Researcher: What surface of the target does the binder cover?

Modeller: It covers a largely hydrophobic patch of strands and neighbouring loops on a chemotaxis protein from Paenibacillaceae. All structures and binding effects discussed here are predicted by a model, not measured in experiments.

Researcher: The target sequence is: MKIELIVFYVAGQPYAINFNEIDEIQPAKKGTPLPFAEDWHEGLITVRGSLYPLVNLRKLLAVSYDSPKETDKMILLRRSRVALLVDELDNTAIIDESDLRENPEVNSRDILPNAFESNGNIVPIVNVEILLSYTRNSYV

The starting design, a helical minibinder of 87 residues, is: SRPRTRAEIEREVGEKVQALIDVAAHFFPEIPKSAFVRALLKNAELYMKLLGLTTKAEKEALVKSLRQALPRAKKDDAEEARRRAAQ

Structure prediction before any mutation:
């Protein structure tokens, strides 16, 4: 079975997300702060009249604590009105289900359980259900 | 077409305010709703800008909606506390 993914980068590291989880990709917007927010929560944005919490993947994955940059992009999720802040997008990747491996990186495996190999690099794959559960109440 | 009535403005803004409260409750379930509503009121101008409210009537409707949500939020917090104590 074919899996269609979009590759993106966070702190110079490649990650991927299933294409069918994406509603839209836009240049990053500055979030409006929420009281009591976790540090990876970059506030709320409005897209076409709907509210989206903005999740800073650099901070959530603990790979960087950099503030949002003008060149950042947002991935708007289809399943939930949540936006993922990423450094940049790359091309699509098409893999077979048999190409899936366990993410070898112990620190991120709880949020990103699966990965695939591309051009000698291990590319973790976002599990949107796990990510959304993790961001809601900090448990997996 | 005709200008929006006060009732229409209040309904439209109220829906946006409720969406804001719902998003907060989803992401911060350990924070009482009343505490969140009070914090939104304290910083109301930020959320007027976030929600695209530009007219005086819209801005007044946001403050009114948040004030009206506070007693409901307190009631919800009390009910949630009782429900958790019964588990």
């Amino acid at each position: 079975m074919k899996i269609e993914l979009i590759v993106f980068y966070v702190a110079g590291q490649p990650y991927a997300i299933n294409f069918n989880e994406i509603d839209e990709i836009q240049p990053a917007k500055k979030g409006t702060p929420l009281p009591f927010a976790e540090d990876w929560h970059e506030g709320l944005i409005t897209v076409r009249g709907s509210l989206y919490p903005l999740v800073n993947l650099r901070k959530l994955l603990a790979v960087s604590y950099d503030s949002p940059k003008e060149t950042d992009k947002m991935i708007l999720l289809r399943r939930s009105r949540v936006a993922l802040l990423v450094d940049e997008l790359d091309n699509t990747a098409i893999i077979d289900e048999s190409d899936l491996r366990e993410n070898p990186e112990v620190n991120s495996r709880d949020i990103l359980p699966n990965a695939f190999e591309s051009n000698g690099n291990i590319v973790p794959i976002v599990n949107v259900e796990i990510l959304l559960s993790y961001t809601r109440n900090s448990y997996v | 077409s005709r200008p929006r009535t006060r009732a229409e403005i209040e309904r439209e803004v109220g829906e946006k305010v409720q969406a804001l409260i719902d998003v907060a409750a989803h992401f911060f379930p350990e924070i009482p709703k009343s505490a969140f509503v009070r914090a939104l009121l304290k910083n109301a101008e930020l959320y007027m800008k976030l929600l695209g409210l530009t007219t005086k009537a819209e801005k007044e409707a946001l403050v009114k909606s948040l004030r009206q949500a506070l007693p409901r939020a307190k009631k919800d917090d009390a009910e949630e506390a009782r429900r958790r104590a019964a588990q």

How do they meet?

Modeller: The binder's first helix lies against target Leu51 and Pro53 and reaches Arg136. The following loop and second helix cover the target loop from Leu34 to Ala37. The third helix meets target Thr32 and Pro33 and the strand residues Leu44, Ile45, Thr46 and Leu51.

Researcher: The first trial puts tyrosine in place of Phe36, in the binder's second helix. How does it fare?

Modeller: It ranks about the same as the start, which stays the best design so far. Both rings rest against target Leu34, Pro35 and Phe36. Tyrosine adds a hydrogen bond to the backbone of Pro35, and some contacts shift around the binder's first helix, without a net benefit.

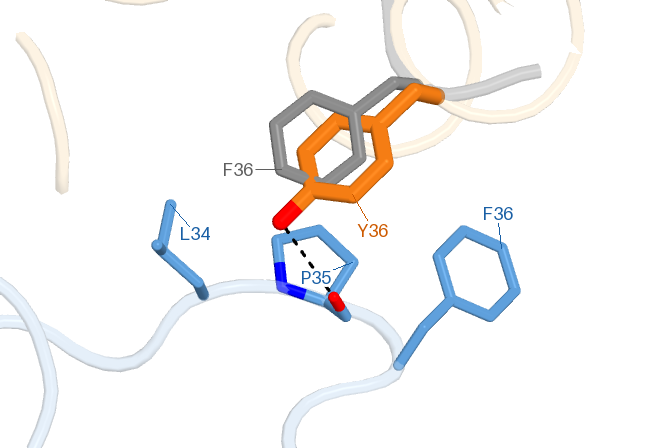
Tyrosine (orange) in place of binder Phe36 (gray), with target Leu34, Pro35 and Phe36 in blue. Each close-up shows one of several predicted models, with close polar atoms joined by dashes; the text follows the consensus of the predictions, so the two can differ.

Researcher: What about alanine in place of Phe27, in the binder's first helix?

Modeller: The ranking hardly moves, so the start is kept. The ring's packing against target His41, Pro53 and Thr135 disappears, while alanine's backbone hydrogen-bonds to Arg136. Other contacts rearrange too, but the result suggests that the large ring contributes little overall.

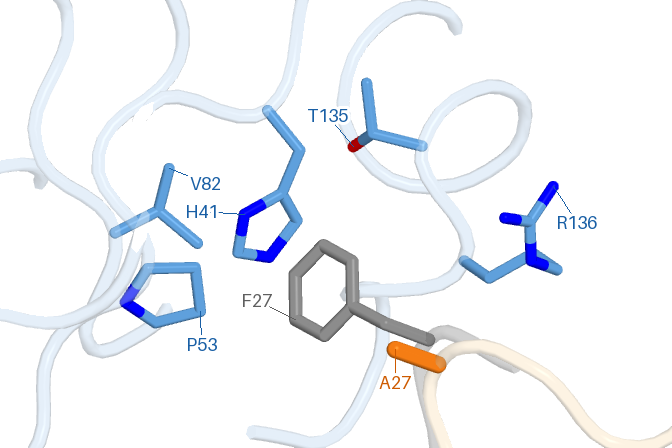
Alanine in place of binder Phe27, with target His41, Pro53, Thr135 and Arg136.

Researcher: And histidine in place of Leu46, in the binder's third helix?

Modeller: That ranks level with the start and is not carried forward. Either side chain only grazes target Thr32, which probably explains why a more polar residue makes little difference.

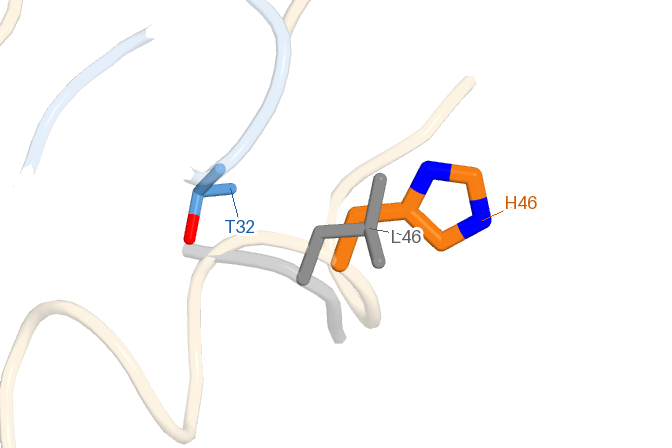
Histidine in place of binder Leu46, with target Thr32.

Researcher: What does glutamine in place of His26 do in the binder's first helix?

Modeller: It leaves the rank essentially unchanged, and histidine stays. Glutamine still lies against target Arg136, although the backbone hydrogen bond to that residue is lost. Binder Phe27 gains a contact with the same arginine, which may compensate.

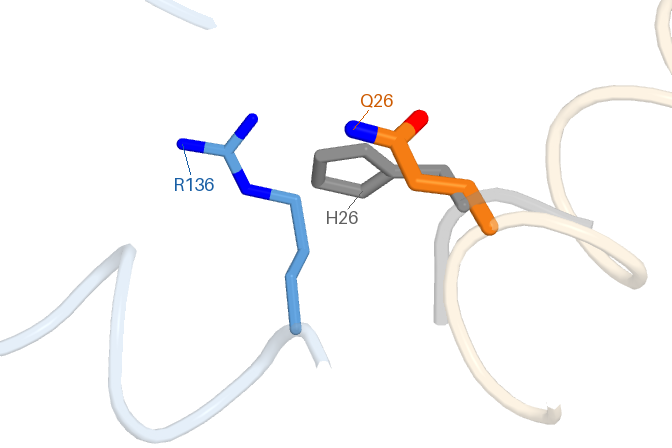
Glutamine in place of binder His26, with target Arg136.

Researcher: How about leucine in place of Phe28, in the loop after that helix?

Modeller: It ranks better and becomes the best design so far. Phenylalanine touches target Leu34, Ala37 and His41. Leucine keeps Leu34 and Ala37 but trades His41 for target Phe36, while binder Pro29 comes against target Arg136. The smaller, branched side chain may fit this hydrophobic target loop more comfortably than a flat ring.

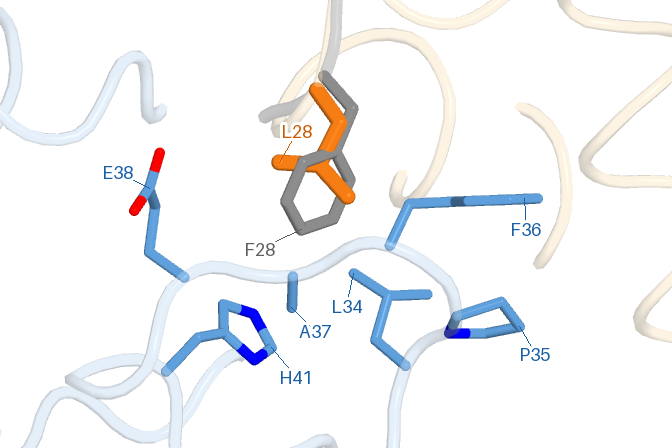
Leucine in place of binder Phe28, with target Leu34, Phe36, Ala37 and His41.

Researcher: With Leu28 carried forward, what comes of glutamine in place of Ala39, in the binder's second helix?

Modeller: There is no real change in rank, so alanine remains. Both residues contact target Pro35 and Phe36. There seems to be room for a longer side chain, but the amide finds no hydrogen-bond partner on the target.

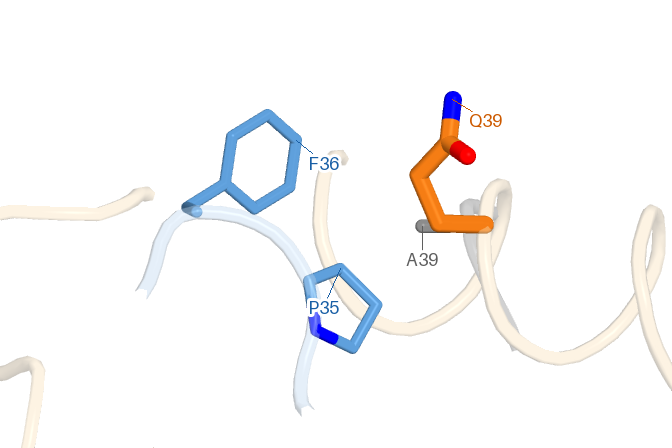
Glutamine in place of binder Ala39, with target Pro35 and Phe36.

Researcher: And methionine in place of Leu40, next along that helix?

Modeller: This ranks about even with the best design so far and is set aside. Leucine rests on target Pro35, whereas the more flexible methionine makes no lasting contact with the target. Binder Leu51 also loses touch with target Leu51. Apparently neither contact matters much in this design.

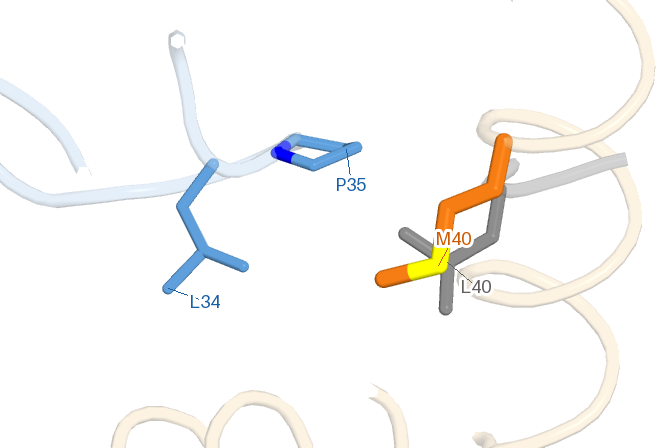
Methionine in place of binder Leu40, with target Leu34 and Pro35.

Researcher: What happens with lysine in place of Leu50, in the binder's third helix?

Modeller: The design ranks far worse, and leucine stays. Leucine nestles among target Thr32, Leu44, Ile45 and Leu51, with its backbone hydrogen-bonded to Thr46. The lysine variant cannot be placed reliably on the target, so its contacts are unknown. A plausible cause is the cost of burying a charge in a mostly nonpolar site.

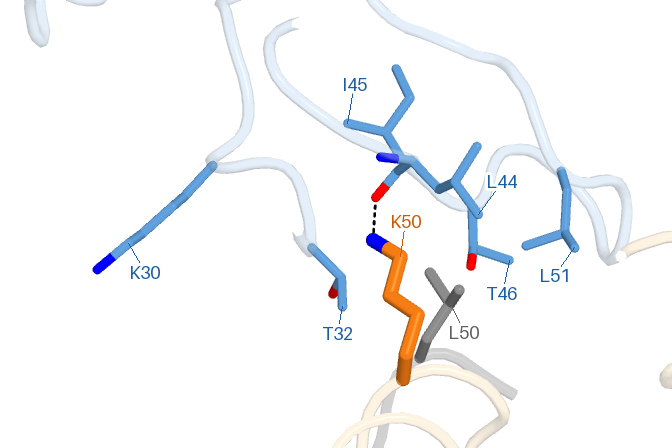
Lysine in place of binder Leu50, with target Thr32, Leu44, Ile45, Thr46 and Leu51.

Researcher: How does leucine in place of Phe36 fare in the binder's second helix?

Modeller: It ranks much the same and is not kept. In the best design so far, the ring touches target Pro35 and Phe36, while leucine reaches only the latter. Taken with the tyrosine trial, this suggests that the position accepts various sizeable, mostly hydrophobic side chains.

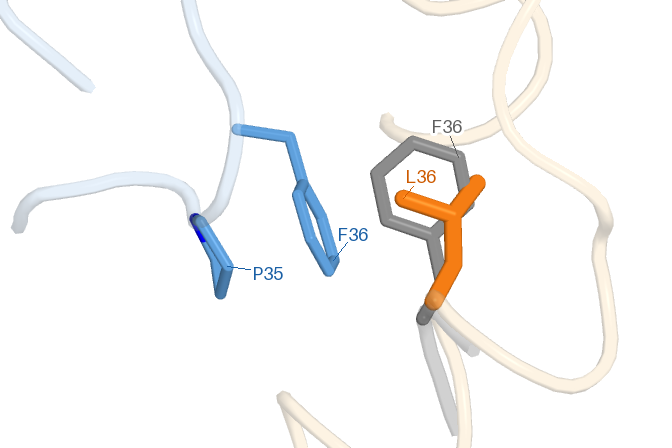
Leucine in place of binder Phe36, with target Pro35 and Phe36.

Researcher: What about glutamine in place of His26, now that the binder carries Leu28?

Modeller: Again the rank holds steady, and histidine remains. In this background, histidine lies against target Ser138 and hydrogen-bonds to its side chain and backbone, whereas glutamine merely brushes Arg136. Those bonds may be worth little because water can satisfy the same groups.

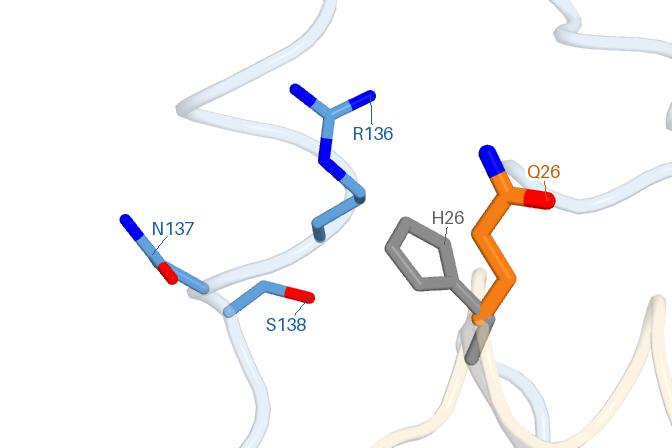
Glutamine in place of binder His26, with target Arg136, Asn137 and Ser138.

Researcher: And phenylalanine in place of Leu50, in the binder's third helix?

Modeller: That ranks worse, so it is dropped. The ring keeps leucine's neighbours, target Thr32, Leu44, Ile45 and Leu51, and presses on Thr46, but the backbone hydrogen bond to Thr46 is gone. Binder Leu51 also parts from target Leu51. The extra bulk may keep the helix from seating properly.

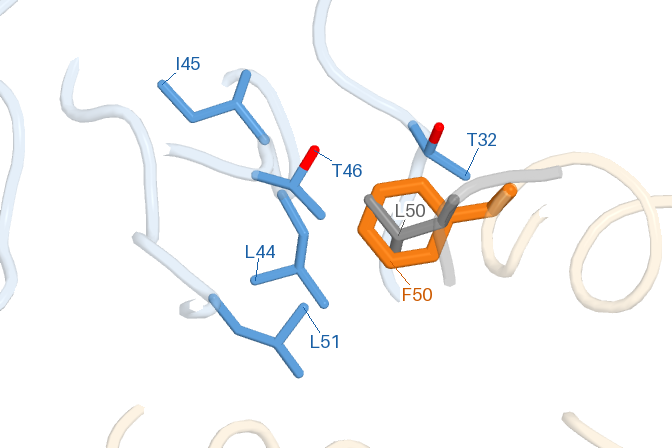
Phenylalanine in place of binder Leu50, with target Thr32, Leu44, Ile45, Thr46 and Leu51.

Researcher: What does glutamine in place of binder Leu50 give?

Modeller: A design that ranks far worse, leaving leucine in position. Glutamine hydrogen-bonds to target Thr32, Thr46 and the backbone of Leu44, and still touches target Leu51, but no longer meets Ile45. The new bonds probably fail to repay the cost of stripping water from an amide and giving up leucine's nonpolar packing.

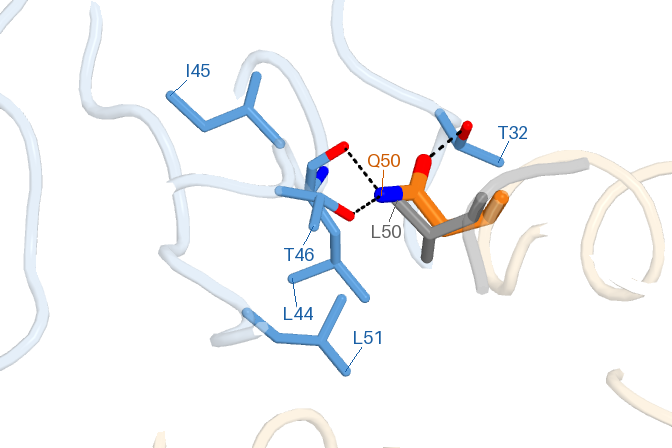
Glutamine in place of binder Leu50, with target Thr32, Leu44, Ile45, Thr46 and Leu51.

Researcher: How about methionine in place of Ile31, in the loop between the binder's first and second helices?

Modeller: The substitution ranks worse, and isoleucine is retained. Both side chains lie against target Phe36, so the contacts alone do not explain the difference. Possibly the stiffer, branched isoleucine holds the binder's loop in shape better.

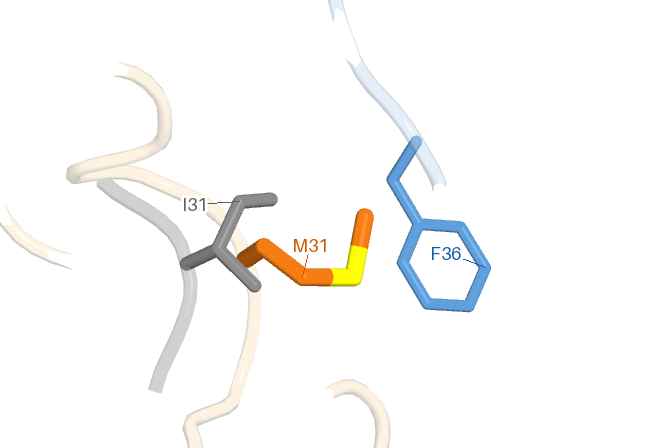
Methionine in place of binder Ile31, with target Phe36.

Researcher: And threonine in place of His26, in the binder's first helix?

Modeller: It ranks on a par with the best design so far, which stands. Threonine gives up histidine's hydrogen bonds to target Ser138 and only skims Arg136. As with glutamine, the interface seems to depend little on this side chain.

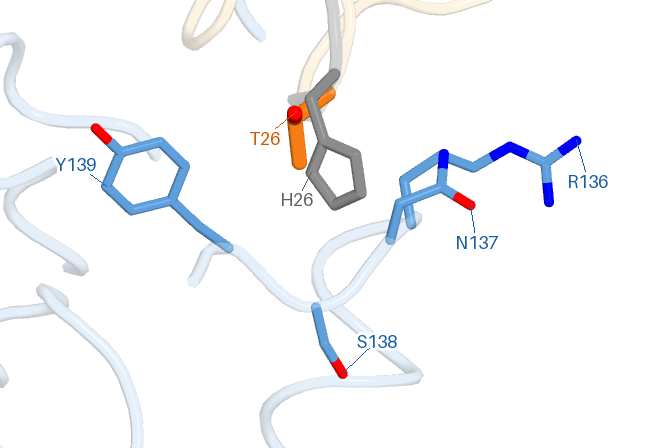
Threonine in place of binder His26, with target Arg136, Asn137, Ser138 and Tyr139.

Researcher: What is the outcome with isoleucine in place of binder Leu50?

Modeller: It ranks worse and is not adopted. Isoleucine keeps the contacts with target Thr32, Leu44, Ile45 and Leu51, as well as the backbone hydrogen bond to Thr46, so no lost partner accounts for the result. It branches closer to the backbone than leucine, which may suit the site or the helix less well.

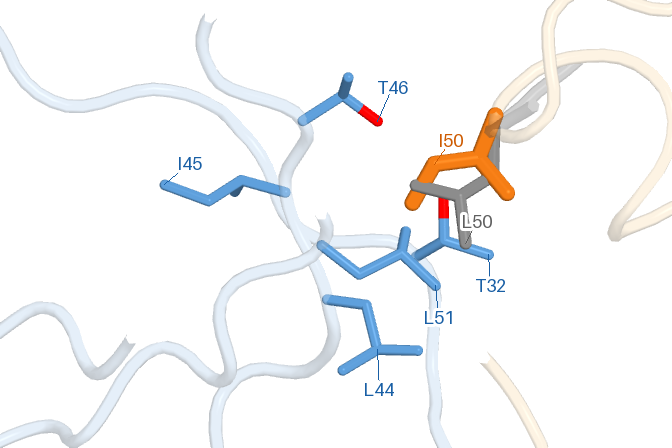
Isoleucine in place of binder Leu50, with target Thr32, Leu44, Ile45, Thr46 and Leu51.

Researcher: How does phenylalanine in place of Leu40 fare in the binder's second helix?

Modeller: This ranks better, and it joins Leu28 in the best design so far. Leucine touches only target Pro35, while the ring also reaches Leu34. A broad, rigid side chain may cover this nonpolar stretch in a way that neither leucine nor methionine manages.

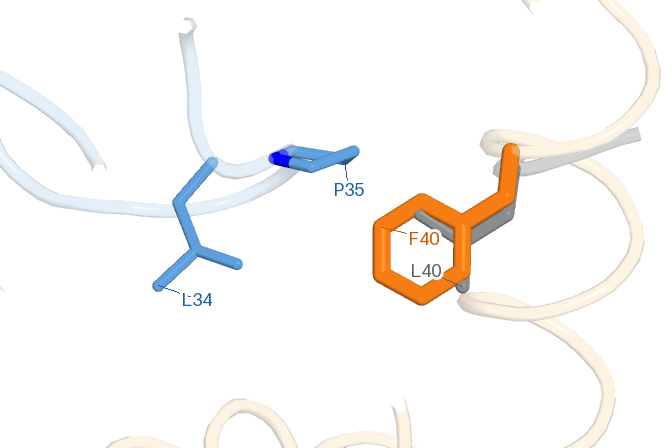
Phenylalanine in place of binder Leu40, with target Leu34 and Pro35.

Researcher: On that design, what about leucine in place of Phe27, in the binder's first helix?

Modeller: The variant ranks better and is carried forward. In this background, phenylalanine contacts only target Pro53, whereas leucine meets Leu34 and His41 as well. Alanine made no difference in the starting design, so leucine may strike a balance, filling space that alanine leaves empty while fitting more easily than the ring.

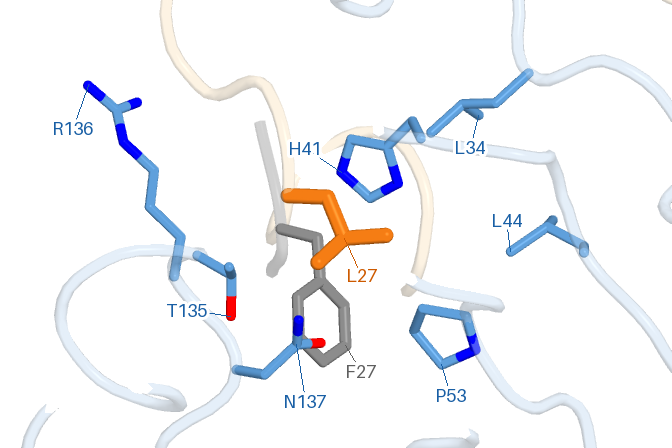
Leucine in place of binder Phe27, with target Leu34, His41 and Pro53.

Researcher: Which design is best overall?

Modeller: The one with leucine in place of Phe27, leucine in place of Phe28 and phenylalanine in place of Leu40. It ranks far better than the start, and its interface is predicted with confidence. Its sequence is: SRPRTRAEIEREVGEKVQALIDVAAHLLPEIPKSAFVRAFLKNAELYMKLLGLTTKAEKEALVKSLRQALPRAKKDDAEEARRRAAQ

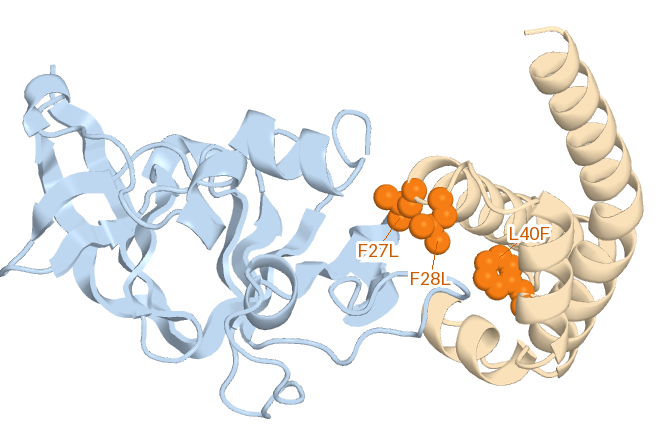
The whole final complex, with the target pale blue, the binder pale orange and the substituted binder side chains Leu27, Leu28 and Phe40 as orange spheres.

Researcher: So what does this target want from a binder?

Modeller: The predictions favor hydrophobic side chains of the appropriate shape in two areas. Over the target's strands, they favor leucine at binder position 50, set against target Leu44, Ile45 and Leu51 with a backbone hydrogen bond to Thr46. Along the target loop from Leu34 to Ala37, they favor leucine at binder positions 27 and 28, isoleucine at 31 and phenylalanine at 40. In the final complex that ring touches only target Pro35, so its earlier reach to Leu34 may not be the whole reason. Binder Tyr47 hydrogen-bonds to the backbone of target Pro33 in both the starting and final designs, but no trial tests its importance.

Binder positions 26, 36, 39 and 46 tolerate the substitutions tried, and extra hydrogen bonds do not by themselves improve predicted binding. Above all, the predictions argue against a charged or polar residue at binder position 50. They also disfavor phenylalanine or isoleucine there and methionine at 31, so at those positions being hydrophobic is not enough.